# Reading a minibinder's interface with an archaeal DNA repair protein

The target was a DNA repair protein from Archaea, possibly just one domain of it. The site spanned a set of beta strands, with neighboring loops and helices, and mixed hydrophobic side chains with charged ones.

Target sequence: MKLKTLEMSFKSTKEFKENILCTRGFFATKFNEYVQLHNHNTDKFVYGYPTIQYKVVGKRPLILGINEGIDVLKEIFDDFDSVRLGETEYEIIQRSMTIKNQEFGLSDKIYFYEFLTPWLPLNQENHEKFMQLKTLEEQKEMLRRILTGNLLSMSKGLGYTVPDRIKCDLDVRVTNSEYKDVNFLSFYGGFMANFCIPDYMGIGKSTAMGRGTVRKIRVYRDN

The starting design was a 65-residue helical minibinder: MEVSYSSTPELARRALREDDDFRAAFVVAFAARRPEGLAGFLSRLSPEERREILEAAGRVLRRNR

Predicted complex (target, then binder):
């Protein structure tokens, strides 16, 4: 399937230091009429794949638009001269809009991905199951099945029917992450799949807020 | 404390025993991304295992061209 995306990015006179929550806070408040800018995921409910996703790439805010999110970003692109992130005002000296039409979905090729931000594969129920598994091999297999499910869920949200089996495997490390007295397992590293994903799309929990952001990587090759 | 589900010499040996070129490509690809690099990972394998894992990975990566 061909998938159209829009990447909106900014430059300021100062280095951006705030997190993605501040970026969302600014845009969702200033452009309140666009519900897409105020996306959120919960453990209990996912309506579809988020059409606006907030990222930080190369120390710069980047907002990814997909489907109707593209039109939203086009409409607001010129409607601000500065951004207030937390308590800091940033004057925008350069803004860019990059529109791409890229392959998405099952492929005869193998693609390799890195997570630019932590992958959050486990909801509450799966966290409990994961912690009951006795071996690292069983835990890795559960993560591989969840990764497959994440690709299927993303495909469904984009209106793409996967025509055959997804093959994937992963190479990740987990660290304990605490957030408001809840243990999150955050996974770093990457994966390999016969599935094409445009750069900066997210998988897993909290993709609208930049978690689970993937990028294709170049791997070892014979000459 | 950090738990790793990363490429290991055991995963490489398993890929070779099972004739699993997909897993061989996986192991090589992600070993090259670690701080020790591909050379560091390969140093933990025997010379025969190094040759075999690189050949198996190469079969997958060539098909991607």
């Amino acid at each position: 399937m061909k998938l159209k995306t829009l990447e909106m990015s900014f430059k300021s006179t100062k280095e951006f230091k705030e997190n993605i929550l501040c970026t969302r806070g600014f845009f969702a408040t200033k452009f309140n009429e666009y519900v897409q800018l105020h996306n959120h995921n919960t453990d209990k409910f996912v309506y579809g794949y988020p059409t606006i996703q907030y990222k930080v790439v190369g120390k710069r805010p980047l907002i990814l638009g997909i489907n109707e999110g593209i039109d939203v970003l086009k409409e607001i692109f010129d409607d601000f001269d500065s951004v207030r992130l937390g308590e800091t005002e940033y004057e925008i000296i350069q803004r860019s809009m990059t529109i791409k039409n890229q392959e998405f979905g099952l492929s005869d090729k193998i693609y390799f991905y890195e997570f630019l931000t932590p992958w959050l594969p486990l909801n509450q129920e799966n966290h409990e199951k994961f912690m009951q598994l006795k071996t690292l091999e069983e835990q890795k297999e559960m993560l591989r099945r969840i990764l497959t499910g994440n690709l299927l869920s993303m495909s469904k949200g984009l209106g793409y029917t996967v025509p055959d089996r997804i093959k994937c495997d992963l190479d990740v490390r987990v660290t304990n992450s605490e957030y408001k007295d809840v243990n999150f397992l955050s996974f770093y590293g990457g994966f390999m799949a016969n599935f094409c994903i445009p750069d900066y799309m997210g998988i897993g929990k909290s993709t609208a807020m930049g978690r689970g952001t993937v990028r294709k990587i170049r791997v070892y090759r014979d000459n | 404390m950090e738990v790793s589900y990363s490429s290991t010499p055991e995963l490489a040996r398993r890929a070779l025993r099972e004739d699993d070129d997909f897993r061989a490509a996986f192991v090589v690809a992600f070993a090259a991304r670690r701080p020790e690099g591909l050379a560091g990972f390969l140093s933990r394998l025997s010379p025969e295992e190094r040759r075999e894992i690189l050949e198996a990975a190469g079969r997958v990566l060539r098909r991607n061209r």

Effects on binding were judged by computer, so all structures and outcomes here are predictions rather than measurements. Each mutant was built on the best design so far, called the reference, and compared with it.

## 1. S6->G

Binder S6 sat in the N-terminal loop. Its contacts were unknown, because the starting design could not be placed reliably on the target. With S6->G, predicted binding went up, and the mutant became the reference.

G6 only grazed target K140, L170 and D171. Glycine allows backbone shapes that other residues disfavor, which may have helped the loop settle.

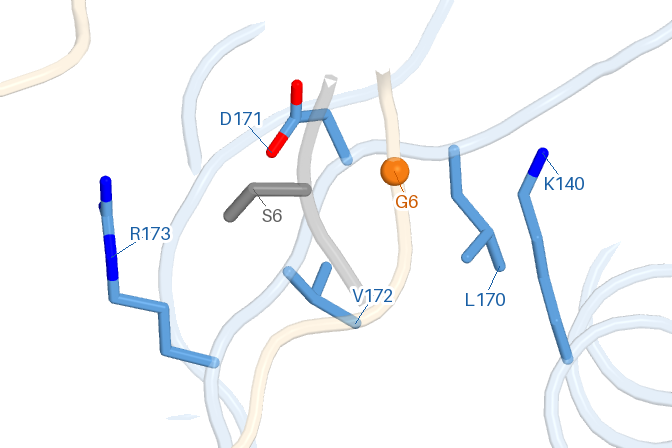
S6->G near target K140, L170 and D171, with the old side chain gray, the new one orange and target residues blue. The close-ups each come from a single predicted structure, whose polar contacts are dashed; a bond that most other predictions lack is treated as absent in the text.

## 2. F30->P and L61->F

Binder F30, in helix 2, lay against target F112, D171, G190, F191 and I217, while binder L61, in helix 4, also met F112. For predicted binding, F30->P with L61->F was very harmful, and the reference stayed.

No reliable pose remained. Proline probably disturbed the helix as well as removing the ring, though the bulkier residue at 61 may have contributed.

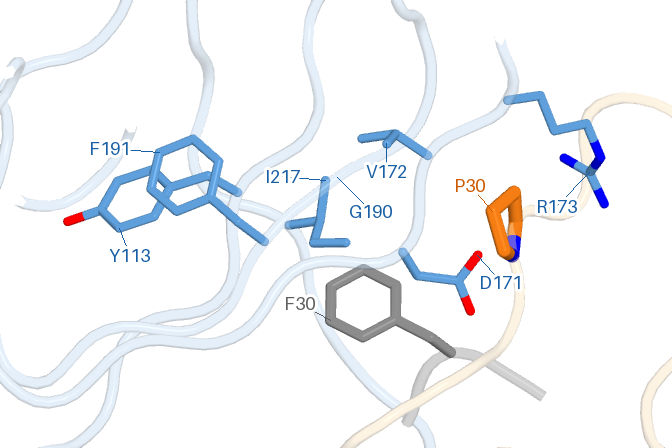
F30->P laid onto the earlier design's pose, near target D171, G190, F191 and I217.

## 3. G6->Q

Binder G6 lightly touched target K140, L170 and D171. Introducing G6->Q gave looser predicted binding, so glycine was kept.

Q6 rested on target D171 and V172 and made a backbone hydrogen bond with V172. Elsewhere, binder E2 lost its contacts with target R173 and Y188. The longer side chain may have rearranged the loop at a net cost.

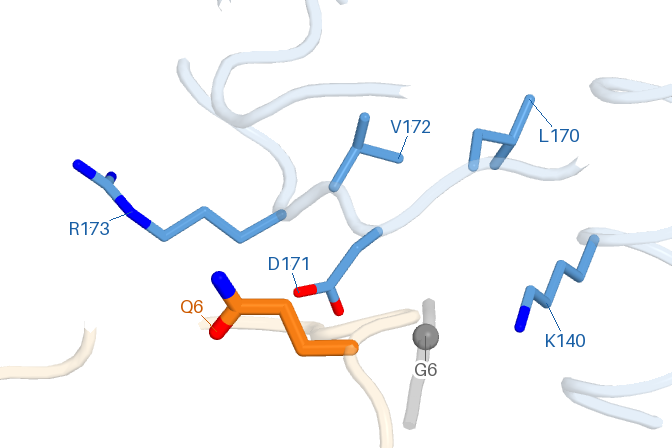
G6->Q beside target D171, V172 and R173.

## 4. A29->S and L54->Q

Binder A29, in helix 2, touched target F112 and V219, while L54, in the binder's helix 4, had no consistent target contact. Relative to the reference, A29->S with L54->Q greatly strengthened the predicted association. Both were carried forward.

S29 kept only the F112 contact, Q54 found no steady partner, and binder R33 lost a salt bridge to target E114. These contacts did not explain the gain, and neither mutation could be credited alone.

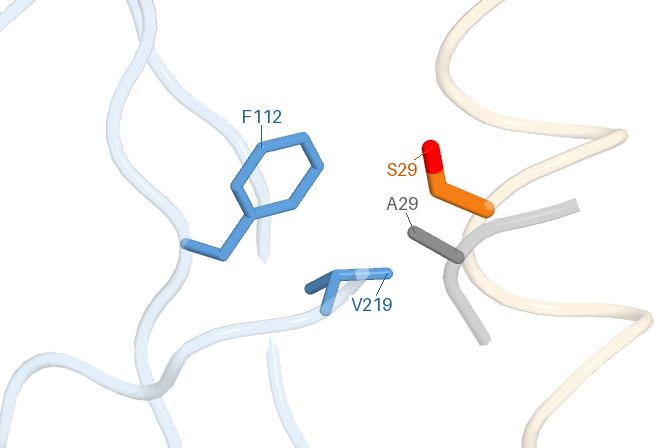
A29->S with target F112 and V219.

## 5. N64->A

Binder N64, in helix 4, leaned on target I110 and hydrogen-bonded to its backbone. The predicted call on N64->A was reduced binding, and it was dropped.

A64 merely brushed target I110 and F112. A methyl group cannot replace an amide's hydrogen bond, so this end of the helix probably lost a tether.

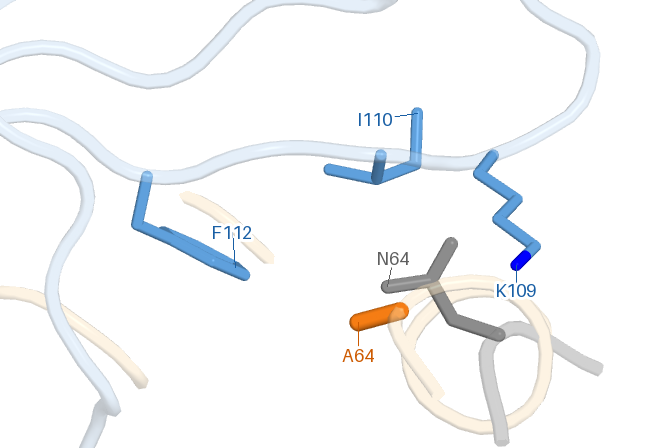
N64->A near target K109, I110 and F112.

## 6. M1->W and Y5->N

In the binder's loop, M1 had no lasting target contact. Y5 nestled among target F130, L136, Q139, K140, L143, V172, V174 and F187, with a hydrogen bond to Q139 and a backbone one to V172. Together, M1->W and Y5->N severely compromised predicted affinity and were discarded.

The mutant could not be placed with confidence. Small, polar asparagine likely failed to fill this largely hydrophobic pocket, although the tryptophan's effect was not separated.

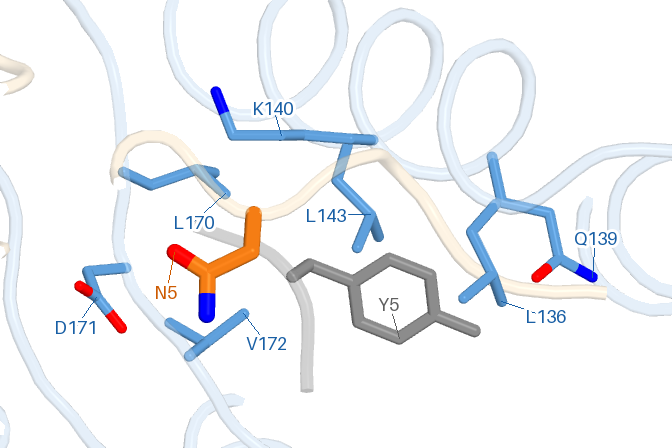
Y5->N laid onto the earlier design's pose, among target L136, Q139, L143 and V172.

## 7. V3->L and Y5->I

Binder V3 touched target V174 and shared a backbone hydrogen bond with it, just along the loop from the pocket-filling Y5. Making V3->L and Y5->I sent predicted binding far down, and neither was kept.

Both positions retained their backbone hydrogen bonds, but L3 no longer packed against V174, and I5 rested only on target K140. Backbone pairing apparently could not compensate for poor side-chain fit.

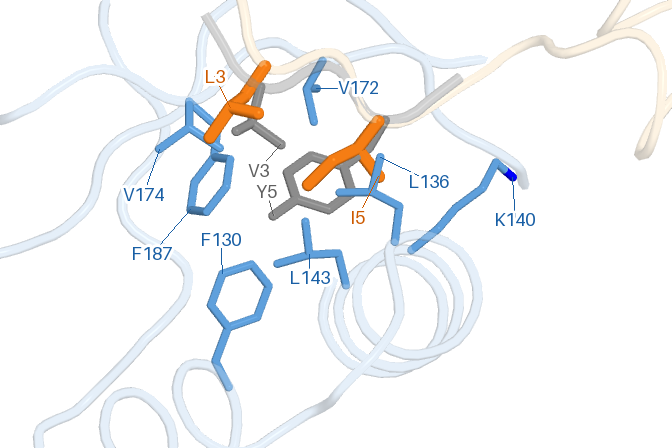
Y5->I and V3->L with target F130, K140, V172 and V174.

## 8. V3->L and F30->M

Binder V3 lay along target V174, and binder F30 covered target F112, D171, G190, F191 and M192. For modelled binding, V3->L with F30->M was highly detrimental, leaving the reference unchanged.

L3 added contact with target L136, but M30 kept only D171. Despite new contacts elsewhere, flexible methionine seemed a poor substitute for a flat ring. V3->L was never tried alone and may have shared the blame.

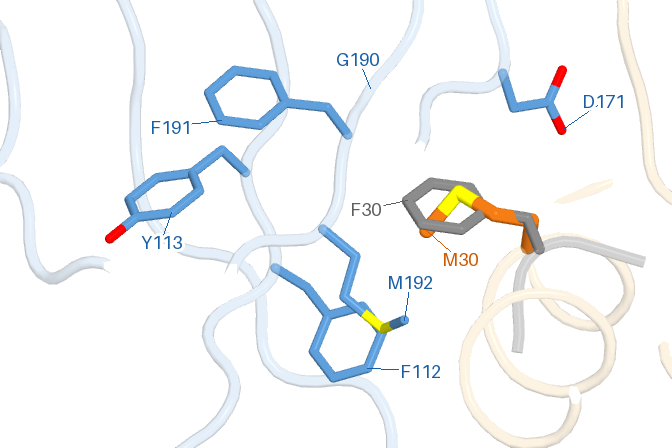
F30->M against target F112, D171, F191 and M192.

## 9. F22->M

Binder F22, in helix 2, fitted against target I110, K167, C168, M192 and A193. Introducing F22->M produced much looser predicted binding, so phenylalanine stayed.

M22 reached only I110 and K167. This single change suggested that being hydrophobic was not enough here, and that the ring's breadth mattered.

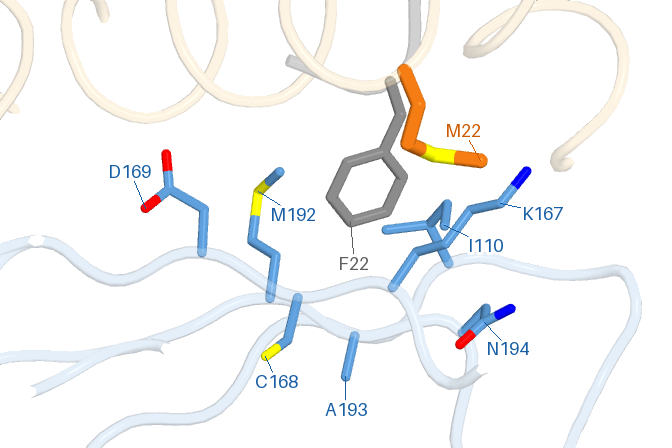
F22->M among target I110, K167, C168, M192 and A193.

## 10. E2->R and V60->N

Binder E2, in the loop, skimmed target R173, V174 and T175, and binder V60, in helix 4, just reached target I110. Compared with the reference, E2->R with V60->N greatly weakened the computed association and was set aside.

No dependable pose emerged. Arginine may have repelled target R173, or asparagine may have destabilized helix 4.

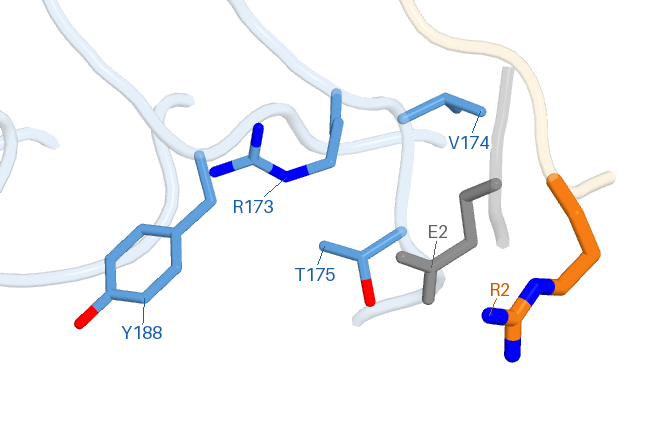
E2->R near target R173, V174, T175 and Y188.

## 11. A25->T

Binder A25, in helix 2, made only glancing contact with target M192. The prediction for A25->T was sharply reduced binding, and alanine remained.

The binder's placement became uncertain. Threonine is beta-branched and less comfortable in helices, so it may have crowded a tight spot or distorted the helix carrying F22 and F30.

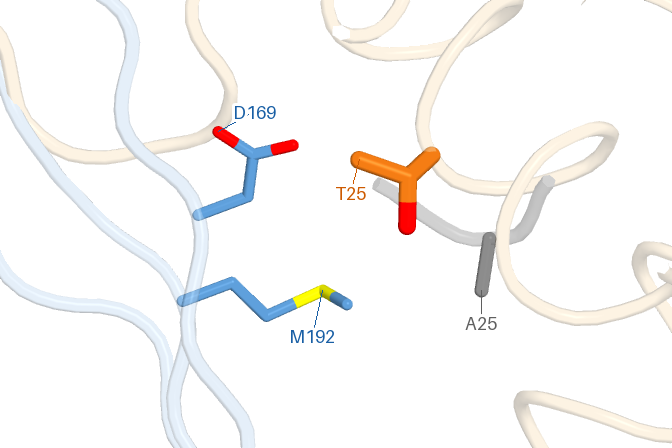
A25->T laid onto the earlier design's pose, beside target D169 and M192.

## 12. F22->E

The ring of binder F22 spanned target I110, K167, C168, M192 and A193. The F22->E mutation badly compromised expected affinity and was not retained.

E22 formed a salt bridge with K167 and still touched I110, but it lost the same contacts as methionine had. An ion pair apparently could not repay the missing aromatic packing.

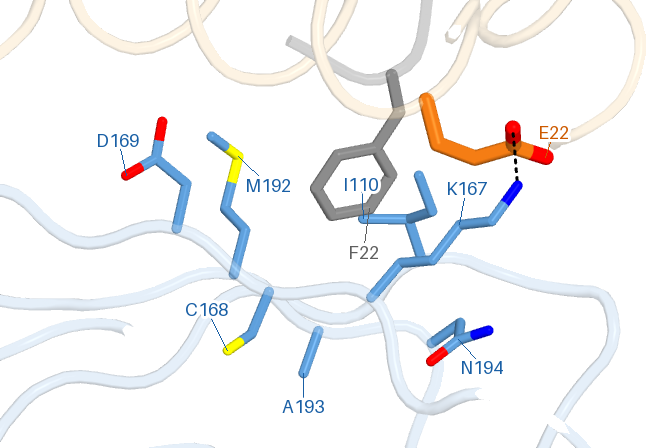
F22->E with target I110, K167, C168 and M192.

## 13. Y5->L and F26->Y

Binder Y5 occupied its pocket, while binder F26, in helix 2, lay across target K140, D169, L170, D171 and M192. With Y5->L and F26->Y, predicted binding fell steeply, and the reference held.

There was no trustworthy pose to inspect. Leucine may have underfilled the pocket, or the added hydroxyl at 26 may have lacked room.

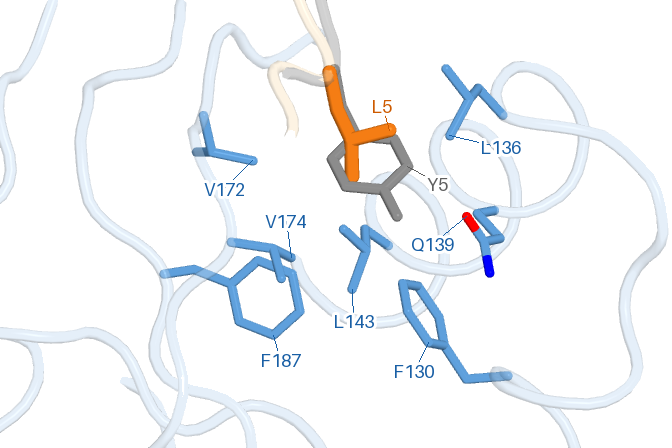
Y5->L among target F130, L136, Q139, L143 and F187.

## 14. S7->P

Binder S7, in the loop, scarcely reached target D171. For predicted binding, S7->P was beneficial, and this mutant became the reference.

P7 sat more fully against D171. Proline also restricts the backbone, so it may have held the loop in a shape suited to the target's strand.

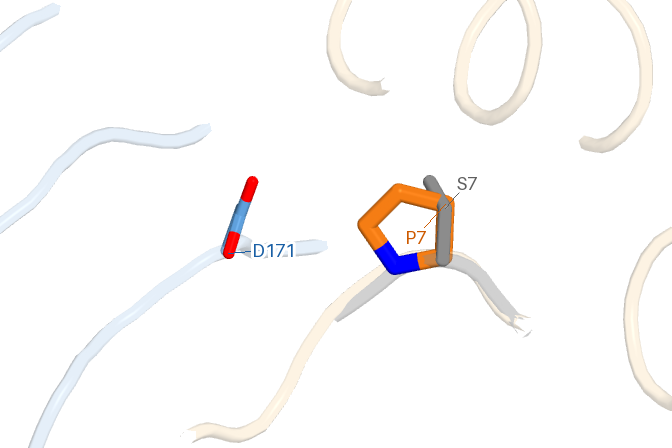
S7->P beside target D171.

## 15. Y5->F and F30->R

Binder Y5 hydrogen-bonded to target Q139 within its pocket, and binder F30 covered the patch around target F112 and F191. Introducing Y5->F and F30->R loosened modelled binding, and neither was adopted.

F5 preserved the packing but lost the bond to Q139. R30 made salt bridges with target E114 and D171 while giving up the hydrophobic patch. Either loss could have explained the decline.

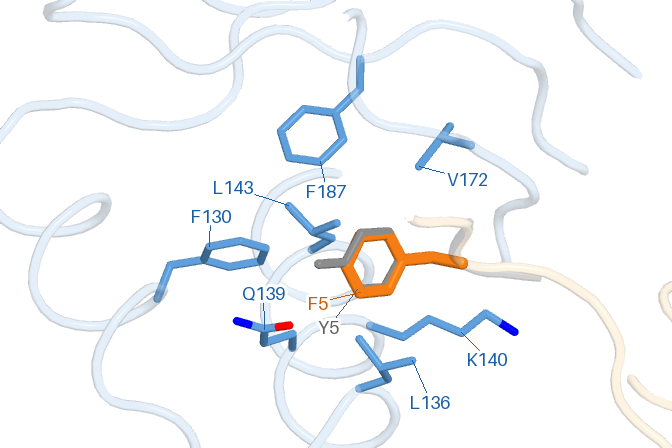
Y5->F among target F130, Q139, L143 and F187.

## 16. F30->K and R33->Q

In the binder's helix 2, F30 contacted target F112, D171, G190, F191 and M192, and R33 rested on target V219. Relative to the reference, F30->K with R33->Q weakened the predicted association, so both were dropped.

Q33 still met V219, but K30 retained only D171. Lost ring packing was a plausible cause, apparently outweighing new salt bridges from binder E2 and R23 to target R173 and E141, respectively.

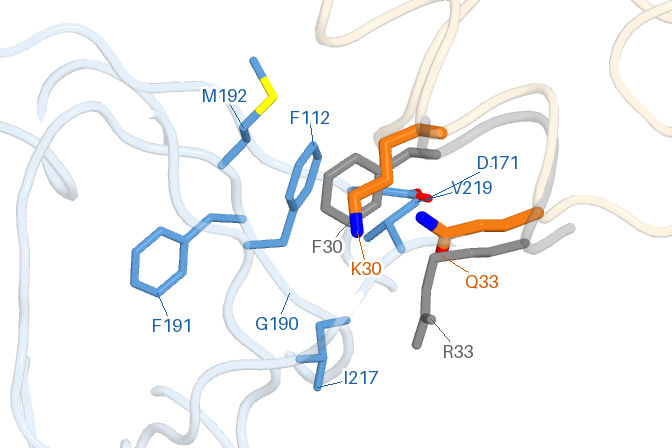
F30->K and R33->Q near target F112, D171, F191 and V219.

## 17. Y5->F and S29->A

Binder Y5 was hydrogen-bonded to target Q139, and binder S29 touched target F112. The predicted call on Y5->F with S29->A was reduced binding, and the reference stood.

F5 again kept the packing without the Q139 bond, while A29 still touched F112. Each mutation removed a hydroxyl, and either or both may have mattered.

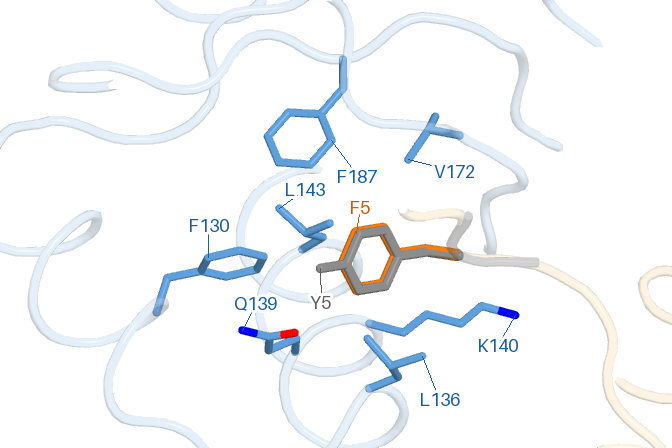
Y5->F with target L136, Q139, K140 and V172.

## What this target wants from a binder

The best design was mutant 14, which carried S6->G, S7->P, A29->S and L54->Q and was predicted to bind far better than the start.

Final sequence: MEVSYGPTPELARRALREDDDFRAAFVVSFAARRPEGLAGFLSRLSPEERREIQEAAGRVLRRNR

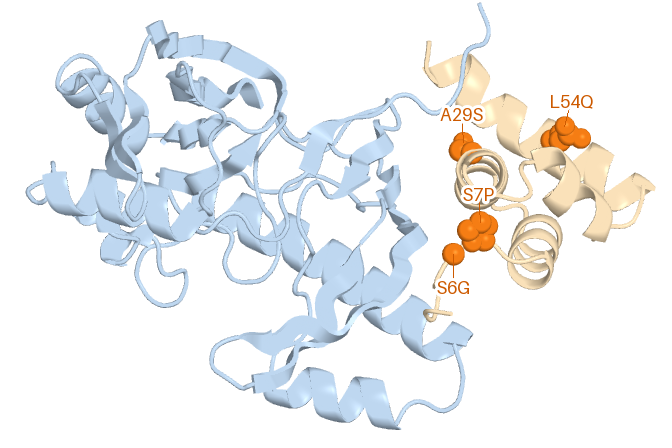
The whole final complex, with the target pale blue, the binder pale orange and side chains that differ from the start as orange spheres.

The predictions favored a binder loop whose backbone, at V3 and Y5, paired with target V174 and V172. They preferred tyrosine at 5, filling the hydrophobic pocket and bonding to target Q139, followed by glycine at 6 and proline at 7.

On helix 2, they favored phenylalanines at 22, 26 and 30 around target M192, with the cleanest evidence at 22, and a small alanine at 25. Binder S29 and Q54 were supported as a pair, and N64 supplied an amide for the backbone of target I110. Binder R14, R23 and R34 formed modelled salt bridges with target E137, D169 and D171, respectively, though none was varied.

The predictions argued against trading interface rings for aliphatic or charged side chains, even when a salt bridge resulted. They also cautioned against putting helix-disrupting residues in helix 2, or assuming that a lightly touching position was free to change.